Side-chain swaps in a minibinder against an archaeal TFIIS-type protein

The target is a TFIIS-type domain-containing protein from Archaea, possibly a single domain of it.

Target sequence: MMKKETVRKSMTYTIDLTKIDGDGAFPCPKCGTIISPDDESEETYQIVETKVKDDELAELMLTCNKCGCTIKLTGFLSQPES

Starting binder sequence: NLRRMHRELERILRNVFRDLFYHQKEIRRLMRLGRSGRMSRREAMRRIERHMMMMRMLAMIARMANEPLEMVMRMMRLAAALQ

In silico complex, binder last:
């Protein structure tokens, strides 16, 4: 859902990991390169930053090495009570 | 040196990413098993709690790596700008 770009370039996309099944692989939203938590090559993406709130990981920011876009991963936090 | 430090910090965070996804996926699976009755709710909750504890430990590791990673990347940018 990286639709709201205010200016001329917004290279940040958000992916909710609770919506990803299987082995966790997902395509880069810009270029389609497959990014996976199990990627041992170290060549498909780089981790740039993490944000931790209340002893839980709120966001993980990575960069796709193919196209340079920034991908924000969410879904590490406990879900709401229901 | 800076490049080696950066590579080591990123490797730590890659392991955190992989392990966090694994534990989160296991929590989702265990919740489904408990709701469906394939596993007793007490057993499912007990296992979920262990995974949640592991995720908190991994988040702490990520927190500890944040400041060094930001500093190393900033220093590498400065070094590149001076060339």
């Amino acid at each position: 859902m990286m639709k709201k770009e205010t200016v001329r370039k917004s290279m940040t996309y958000t992916i909710d990991l609770t919506k990803i099944d299987g082995d966790g692989a997902f395509p880069c939203p810009k270029c389609g390169t497959i990014i996976s938590p199990d990627d041992e090559s170290e060549e498909t993406y780089q981790i740039v930053e993490t944000k931790v709130k209340d002893d839980e990981l709120a966001e993980l920011m990575l960069t796709c090495n193919k196209c340079g876009c920034t991908i924000k991963l969410t879904g590490f936090l406990s879900q709401p009570e229901s | 040196n800076l490049r080696r430090m950066h590579r080591e910090l990123e490797r730590i965070l890659r392991n955190v990413f992989r392990d966090l996804f694994y534990h989160q996926k296991e929590i989702r699976r265990l919740m489904r098993l408990g709701r469906s009755g394939r596993m007793s709710r007490r057993e499912a909750m007990r296992r979920i709690e262990r995974h949640m504890m592991m995720m908190r430990m991994l988040a702490m590791i990520a927190r500890m790596a944040n400041e060094p990673l930001e500093m190393v990347m900033r220093m590498m940018r400065l070094a590149a700008a001076l060339q």

All structures and binding outcomes here are computed predictions, not laboratory measurements.

The first swap, M64P, replaces a methionine on the binder's second helix that has no lasting target contact. Would this variant bind less well than the template, meaning the best design so far?

Prediction: No, about as well, so the starting design remains the template. Proline also makes no lasting contact, and although it often disrupts helices, it appears tolerated here.

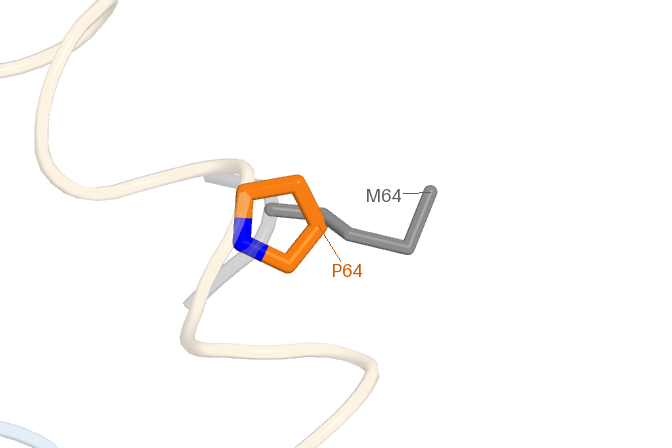
M64P, with the old side chain gray and the new orange; target residues, otherwise blue, are too distant to be drawn. Throughout, dashed lines are the polar contacts of just the one model drawn; the text counts only contacts that most of the models share.

R14G/Q24Y alters the first helix. Binder Arg14 lies against target Glu42, Tyr45 and Ile47 and hydrogen-bonds to Tyr45's backbone, while binder Gln24 bonds to the target's Gly75 backbone. Does the binder become less sticky?

Prediction: Yes, far less sticky. The variant cannot be placed reliably on the target. Glycine may cost both packing and helix stability, but either swap could be responsible.

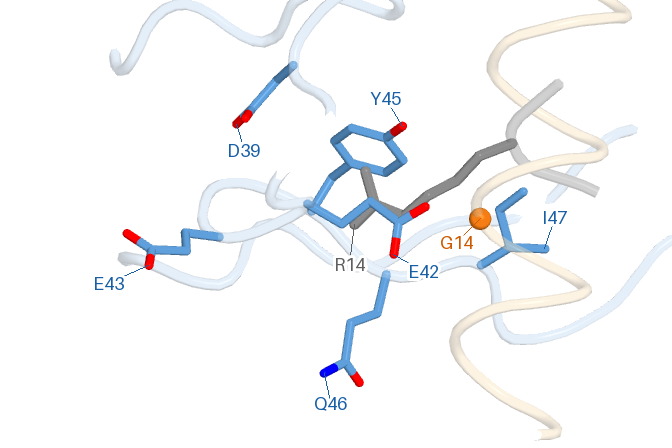
R14G beside target Glu42, Tyr45 and Ile47.

R14E reverses the charge of that same arginine, next to target Glu42, Tyr45 and Ile47. Can this variant out-bind the template?

Prediction: No, it falls far short. Glutamate still touches target Tyr45 and Ile47 but loses Glu42 and the backbone bond. This acidic patch probably repels it.

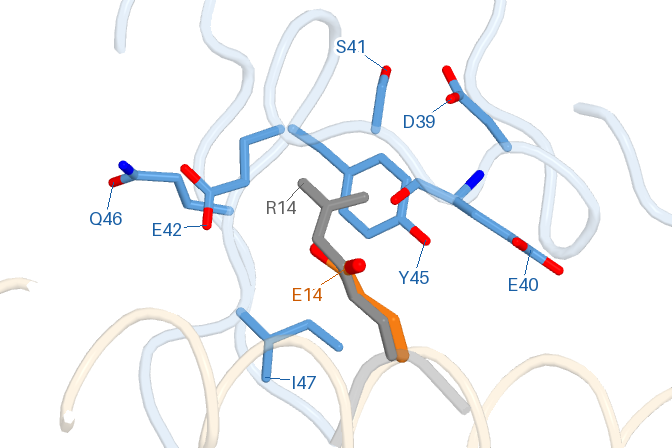
R14E beside target Asp39, Glu40, Glu42, Tyr45 and Ile47.

Binder Arg18, on the first helix, touches target Pro37, and binder Arg56, on the second, forms a salt bridge with target Glu56. Would R18N/R56T be an upgrade for binding?

Prediction: No, a downgrade. Asparagine meets target Pro37 and Asp38, while threonine only grazes target Asp55. Losing the bridge and positive charge near acidic residues may explain this, though the swaps' effects cannot be separated.

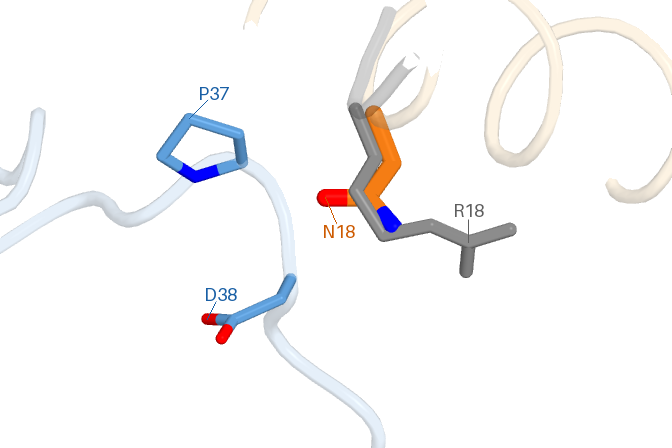
R18N beside target Pro37 and Asp38.

A59R replaces a second-helix alanine that rests against target Glu56 and Leu57. What does it do to binding?

Prediction: It greatly impairs binding. Arginine keeps only Leu57, while binder Leu20 loses that residue and binder Ala62 and Asn66 lose their packing against target Thr50. The long side chain probably disturbs a close fit.

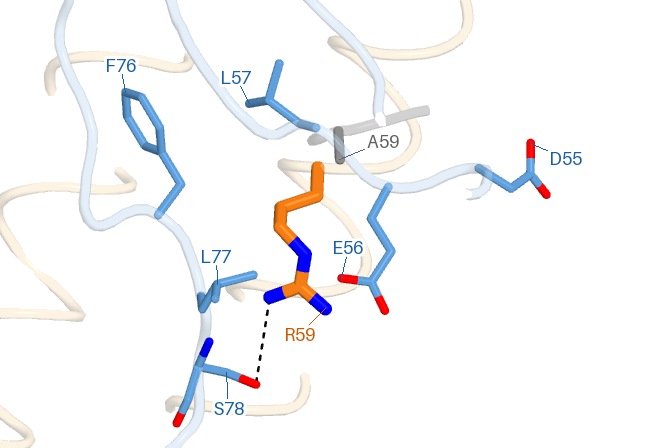
A59R beside target Asp55, Glu56 and Leu57.

L20G removes a first-helix side chain that touches target Leu57 and Phe76. Would this variant bind less well than the template?

Prediction: No, it would bind better, and it becomes the template. Glycine merely brushes Phe76, which now meets binder Gln24 instead of binder Phe17, and Gln24 loses its backbone bond. Binder Phe17 gains target Leu17, and binder Phe21 gains target Ile20. Removing bulk may let these neighbours settle more favorably.

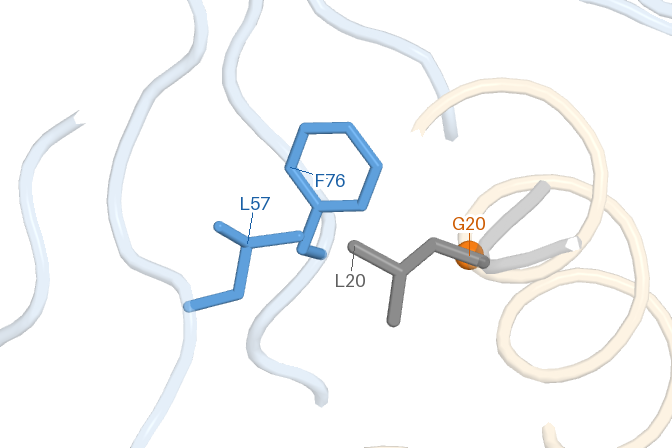
L20G beside target Leu57 and Phe76.

F17V replaces a first-helix ring lodged among target Leu17, Pro37, Tyr45, Leu60 and Leu73. Does the binder become less sticky?

Prediction: Yes, much less sticky. Of those residues, valine reaches only Pro37 and Leu60, probably leaving a hydrophobic pocket underfilled.

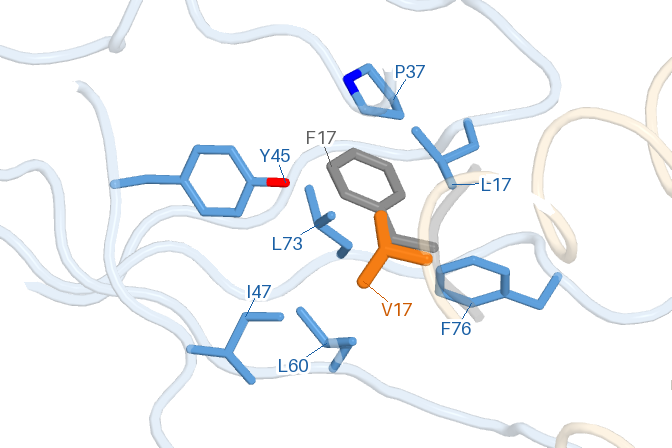
F17V among target Leu17, Pro37, Tyr45, Leu60 and Leu73.

Further along that helix, binder Phe21 lies against target Leu17, Ile20 and Gly22 through Gly24, and binder Lys25 hydrogen-bonds to Gly22's backbone. Can F21I/K25M out-bind the template?

Prediction: No, it falls short. Isoleucine touches target Leu17, Pro37 and Phe76, and methionine touches target Ile20 but lacks the backbone bond. This loop may prefer a flat ring, a hydrogen-bond donor, or both.

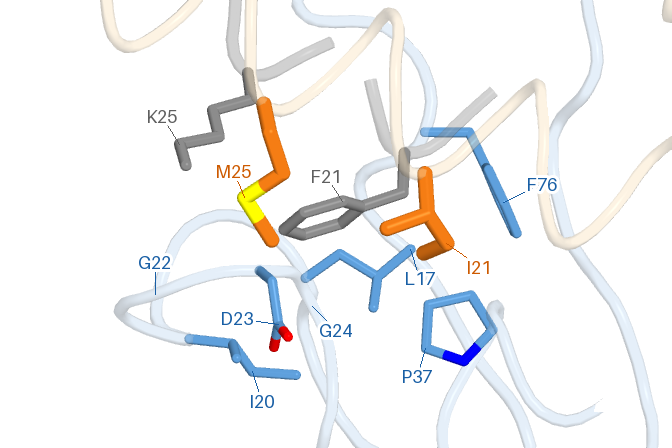
F21I/K25M beside target Leu17, Ile20, Gly22 and Pro37.

Suppose F17W enlarges the binder ring surrounded by target Leu17, Pro37, Tyr45, Leu60 and Leu73. Would that be an upgrade?

Prediction: No, more of a wash, and the template stays. Tryptophan loses target Leu17, adds Phe26, Ile35, Ser36 and Leu62, and bonds to Gly24's backbone. Binder Arg14 meanwhile loses its contact with target Glu42 and its bond to Tyr45, perhaps offsetting the gains.

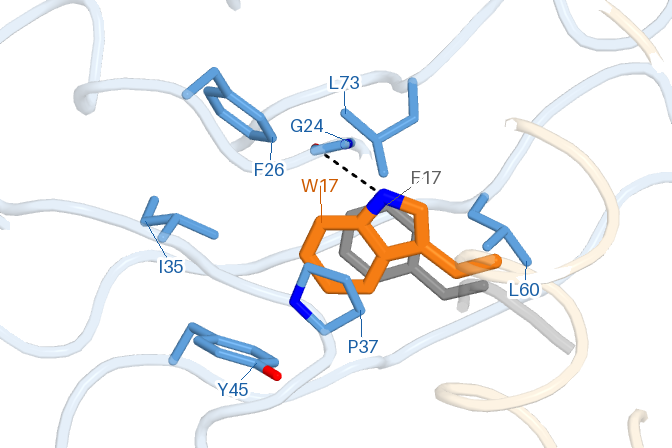
F17W among target Gly24, Phe26, Ile35 and Tyr45.

I48M/E70Q changes two second-helix residues, neither in lasting contact with the target. What does it do to binding?

Prediction: It enhances binding, and both swaps enter the template. Binder Met48 still has no lasting contact, while binder Gln70 hydrogen-bonds to the target's Val48 backbone. That bond and the reduced negative charge could help, but neither swap is tested alone.

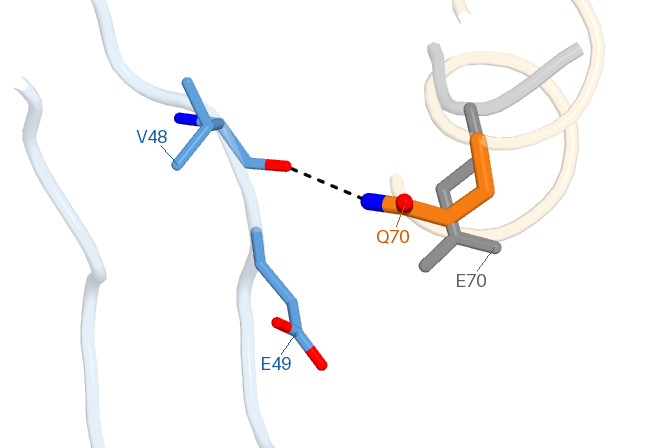
E70Q beside target Val48 and Glu49.

Binder Phe17 still occupies its hydrophobic pocket, and binder Phe21 now touches target Leu17, Asp23 and Gly24. Would F17W/F21Y bind less well than the template?

Prediction: No, about as well, and neither swap is kept. Tryptophan again reaches further, and tyrosine adds a bond to the target's Ile20 backbone. The same losses at binder Arg14 recur and may cancel any benefit.

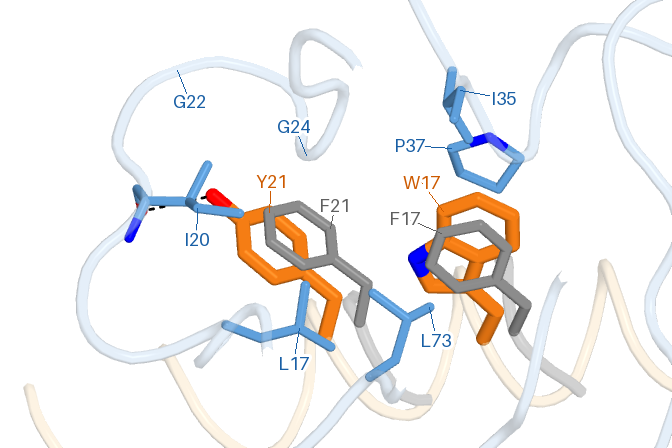
F17W/F21Y among target Leu17, Ile20, Ile35 and Pro37.

K25R replaces the first-helix lysine bonded to the target's Gly22 backbone. Does the binder become less sticky?

Prediction: No, about equally sticky, so lysine stays. Arginine makes the same bond, suggesting that either positive donor serves.

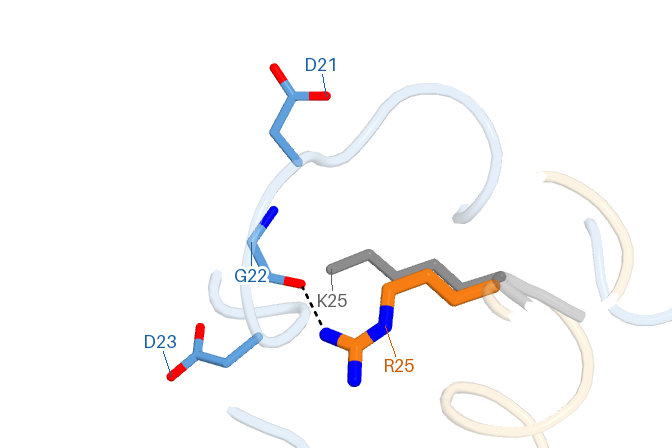
K25R beside target Asp21, Gly22 and Asp23.

Binder Glu10, on the first helix, touches target Gln46 and Ile47 and bonds to Ile47's backbone. Can E10N out-bind the template?

Prediction: Yes, it can, and it becomes the template. Asparagine keeps the Ile47 interactions, while binder Arg11 and Arg18 gain contact with target Glu42 and Asp38, respectively. Shedding a negative charge near this acidic surface probably helps.

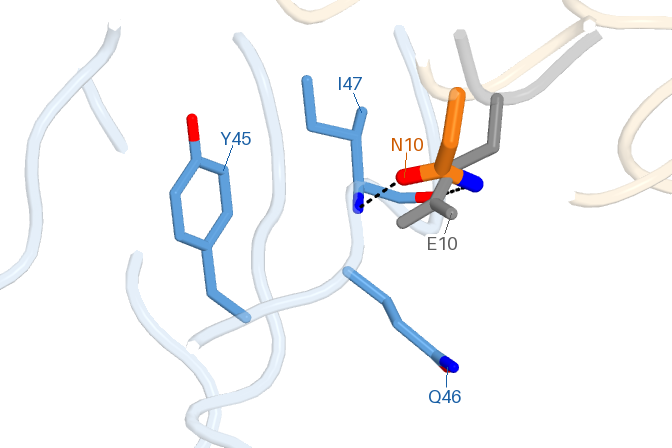
E10N beside target Tyr45, Gln46 and Ile47.

Binder Phe21 once more lies against target Leu17, Ile20 and Gly22 through Gly24. Would F21Y alone be an upgrade for binding?

Prediction: No, a wash, so phenylalanine stays. Tyrosine bonds to the backbones of target Ile20 and Gly22, but binder Arg28 loses its bond to target Thr18. The new bonds may only repay that loss and the cost of shedding water.

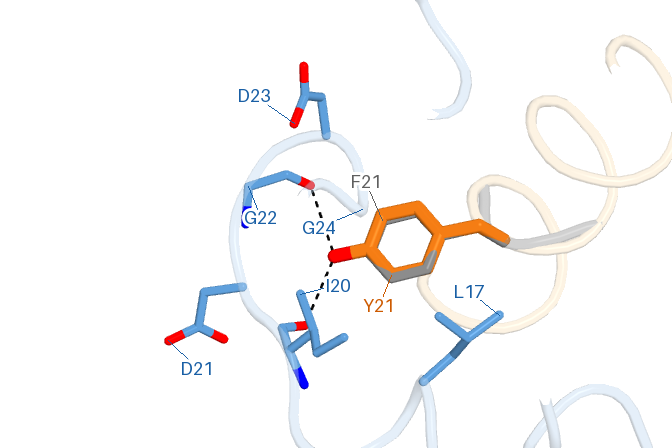
F21Y beside target Leu17, Ile20 and Gly22.

Binder Arg14 now rests against target Glu42 and Tyr45, forming a salt bridge with the glutamate. What does R14M do to binding?

Prediction: It leaves binding essentially unchanged, and arginine stays. Methionine touches both residues without the bridge. In this template, a long side chain seems sufficient without a positive charge.

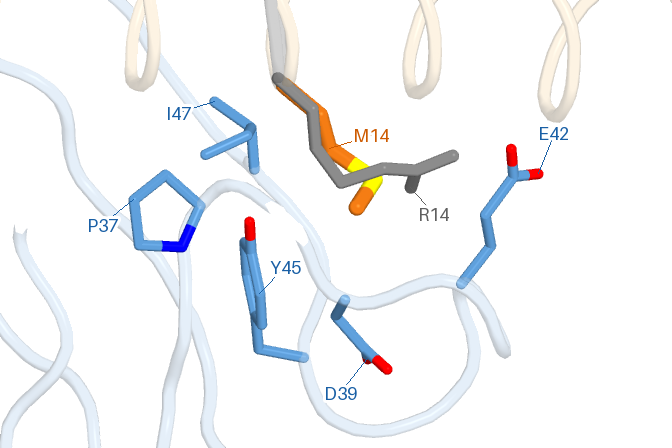
R14M beside target Glu42 and Tyr45.

N10Q lengthens the binder amide that touches target Ile47 and bonds to its backbone. Would this variant bind less well than the template?

Prediction: No, about as well, and asparagine stays. Glutamine preserves the bond and adds contact with target Gln46, though binder Arg11 loses its bridge to target Glu42. Either neutral amide appears to suit this strand.

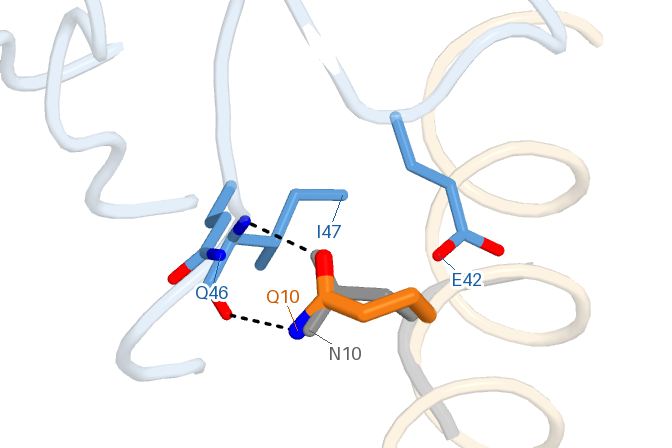
N10Q beside target Glu42, Gln46 and Ile47.

F21Y/M73R changes the binder ring on the target's Ile20 to Gly24 loop and a second-helix methionine touching target Val48. Does the binder become less sticky?

Prediction: No, about equally sticky, and the template stands. Tyrosine repeats its backbone bonds, and arginine keeps Val48 while bonding to target Gln46. Binder Arg11 again loses its bridge, which may balance the gains.

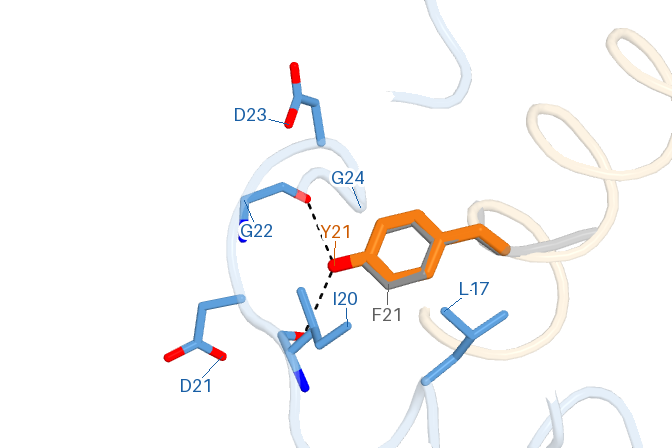
F21Y beside target Ile20, Gly22, Asp23 and Gly24.

The best design overall carries E10N/L20G/I48M/E70Q. It is predicted to bind far better than the start, and its interface is modelled with confidence.

Final binder sequence: NLRRMHRELNRILRNVFRDGFYHQKEIRRLMRLGRSGRMSRREAMRRMERHMMMMRMLAMIARMANEPLQMVMRMMRLAAALQ

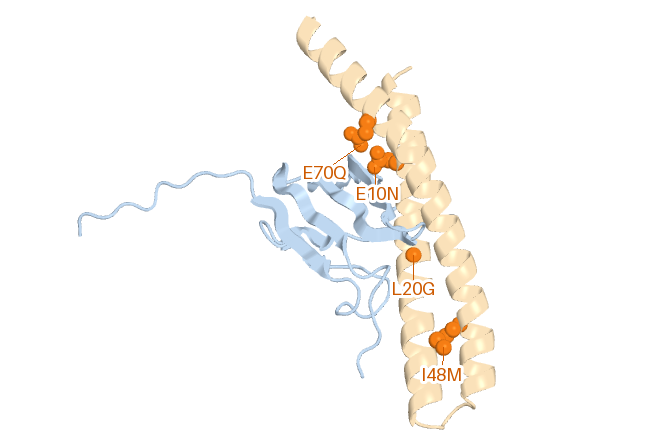
The final complex, with the target pale blue, the binder pale orange and side chains that differ from the start as orange spheres.

On the binder's first helix, the predictions favor a large aromatic at position 17, phenylalanine or tryptophan, in the pocket around target Pro37, Tyr45, Leu60 and Leu73. The target's Ile20 to Gly24 loop suits phenylalanine or tyrosine at binder position 21 together with lysine or arginine at 25. Binder position 10 favors a neutral amide, 14 a long arginine or methionine, and 20 glycine over leucine.

On the second helix, the predictions favor a small residue at 59, with binder Ala62 and Asn66 held against target Thr50, and they favor binder Met48 and Gln70 as a pair. They argue against acidic residues at 10 or 14, valine at 17, arginine at 59, and removing the arginines at 18 and 56 together. Extra contacts alone do not ensure stronger predicted binding, since gains at one position often come with losses at another.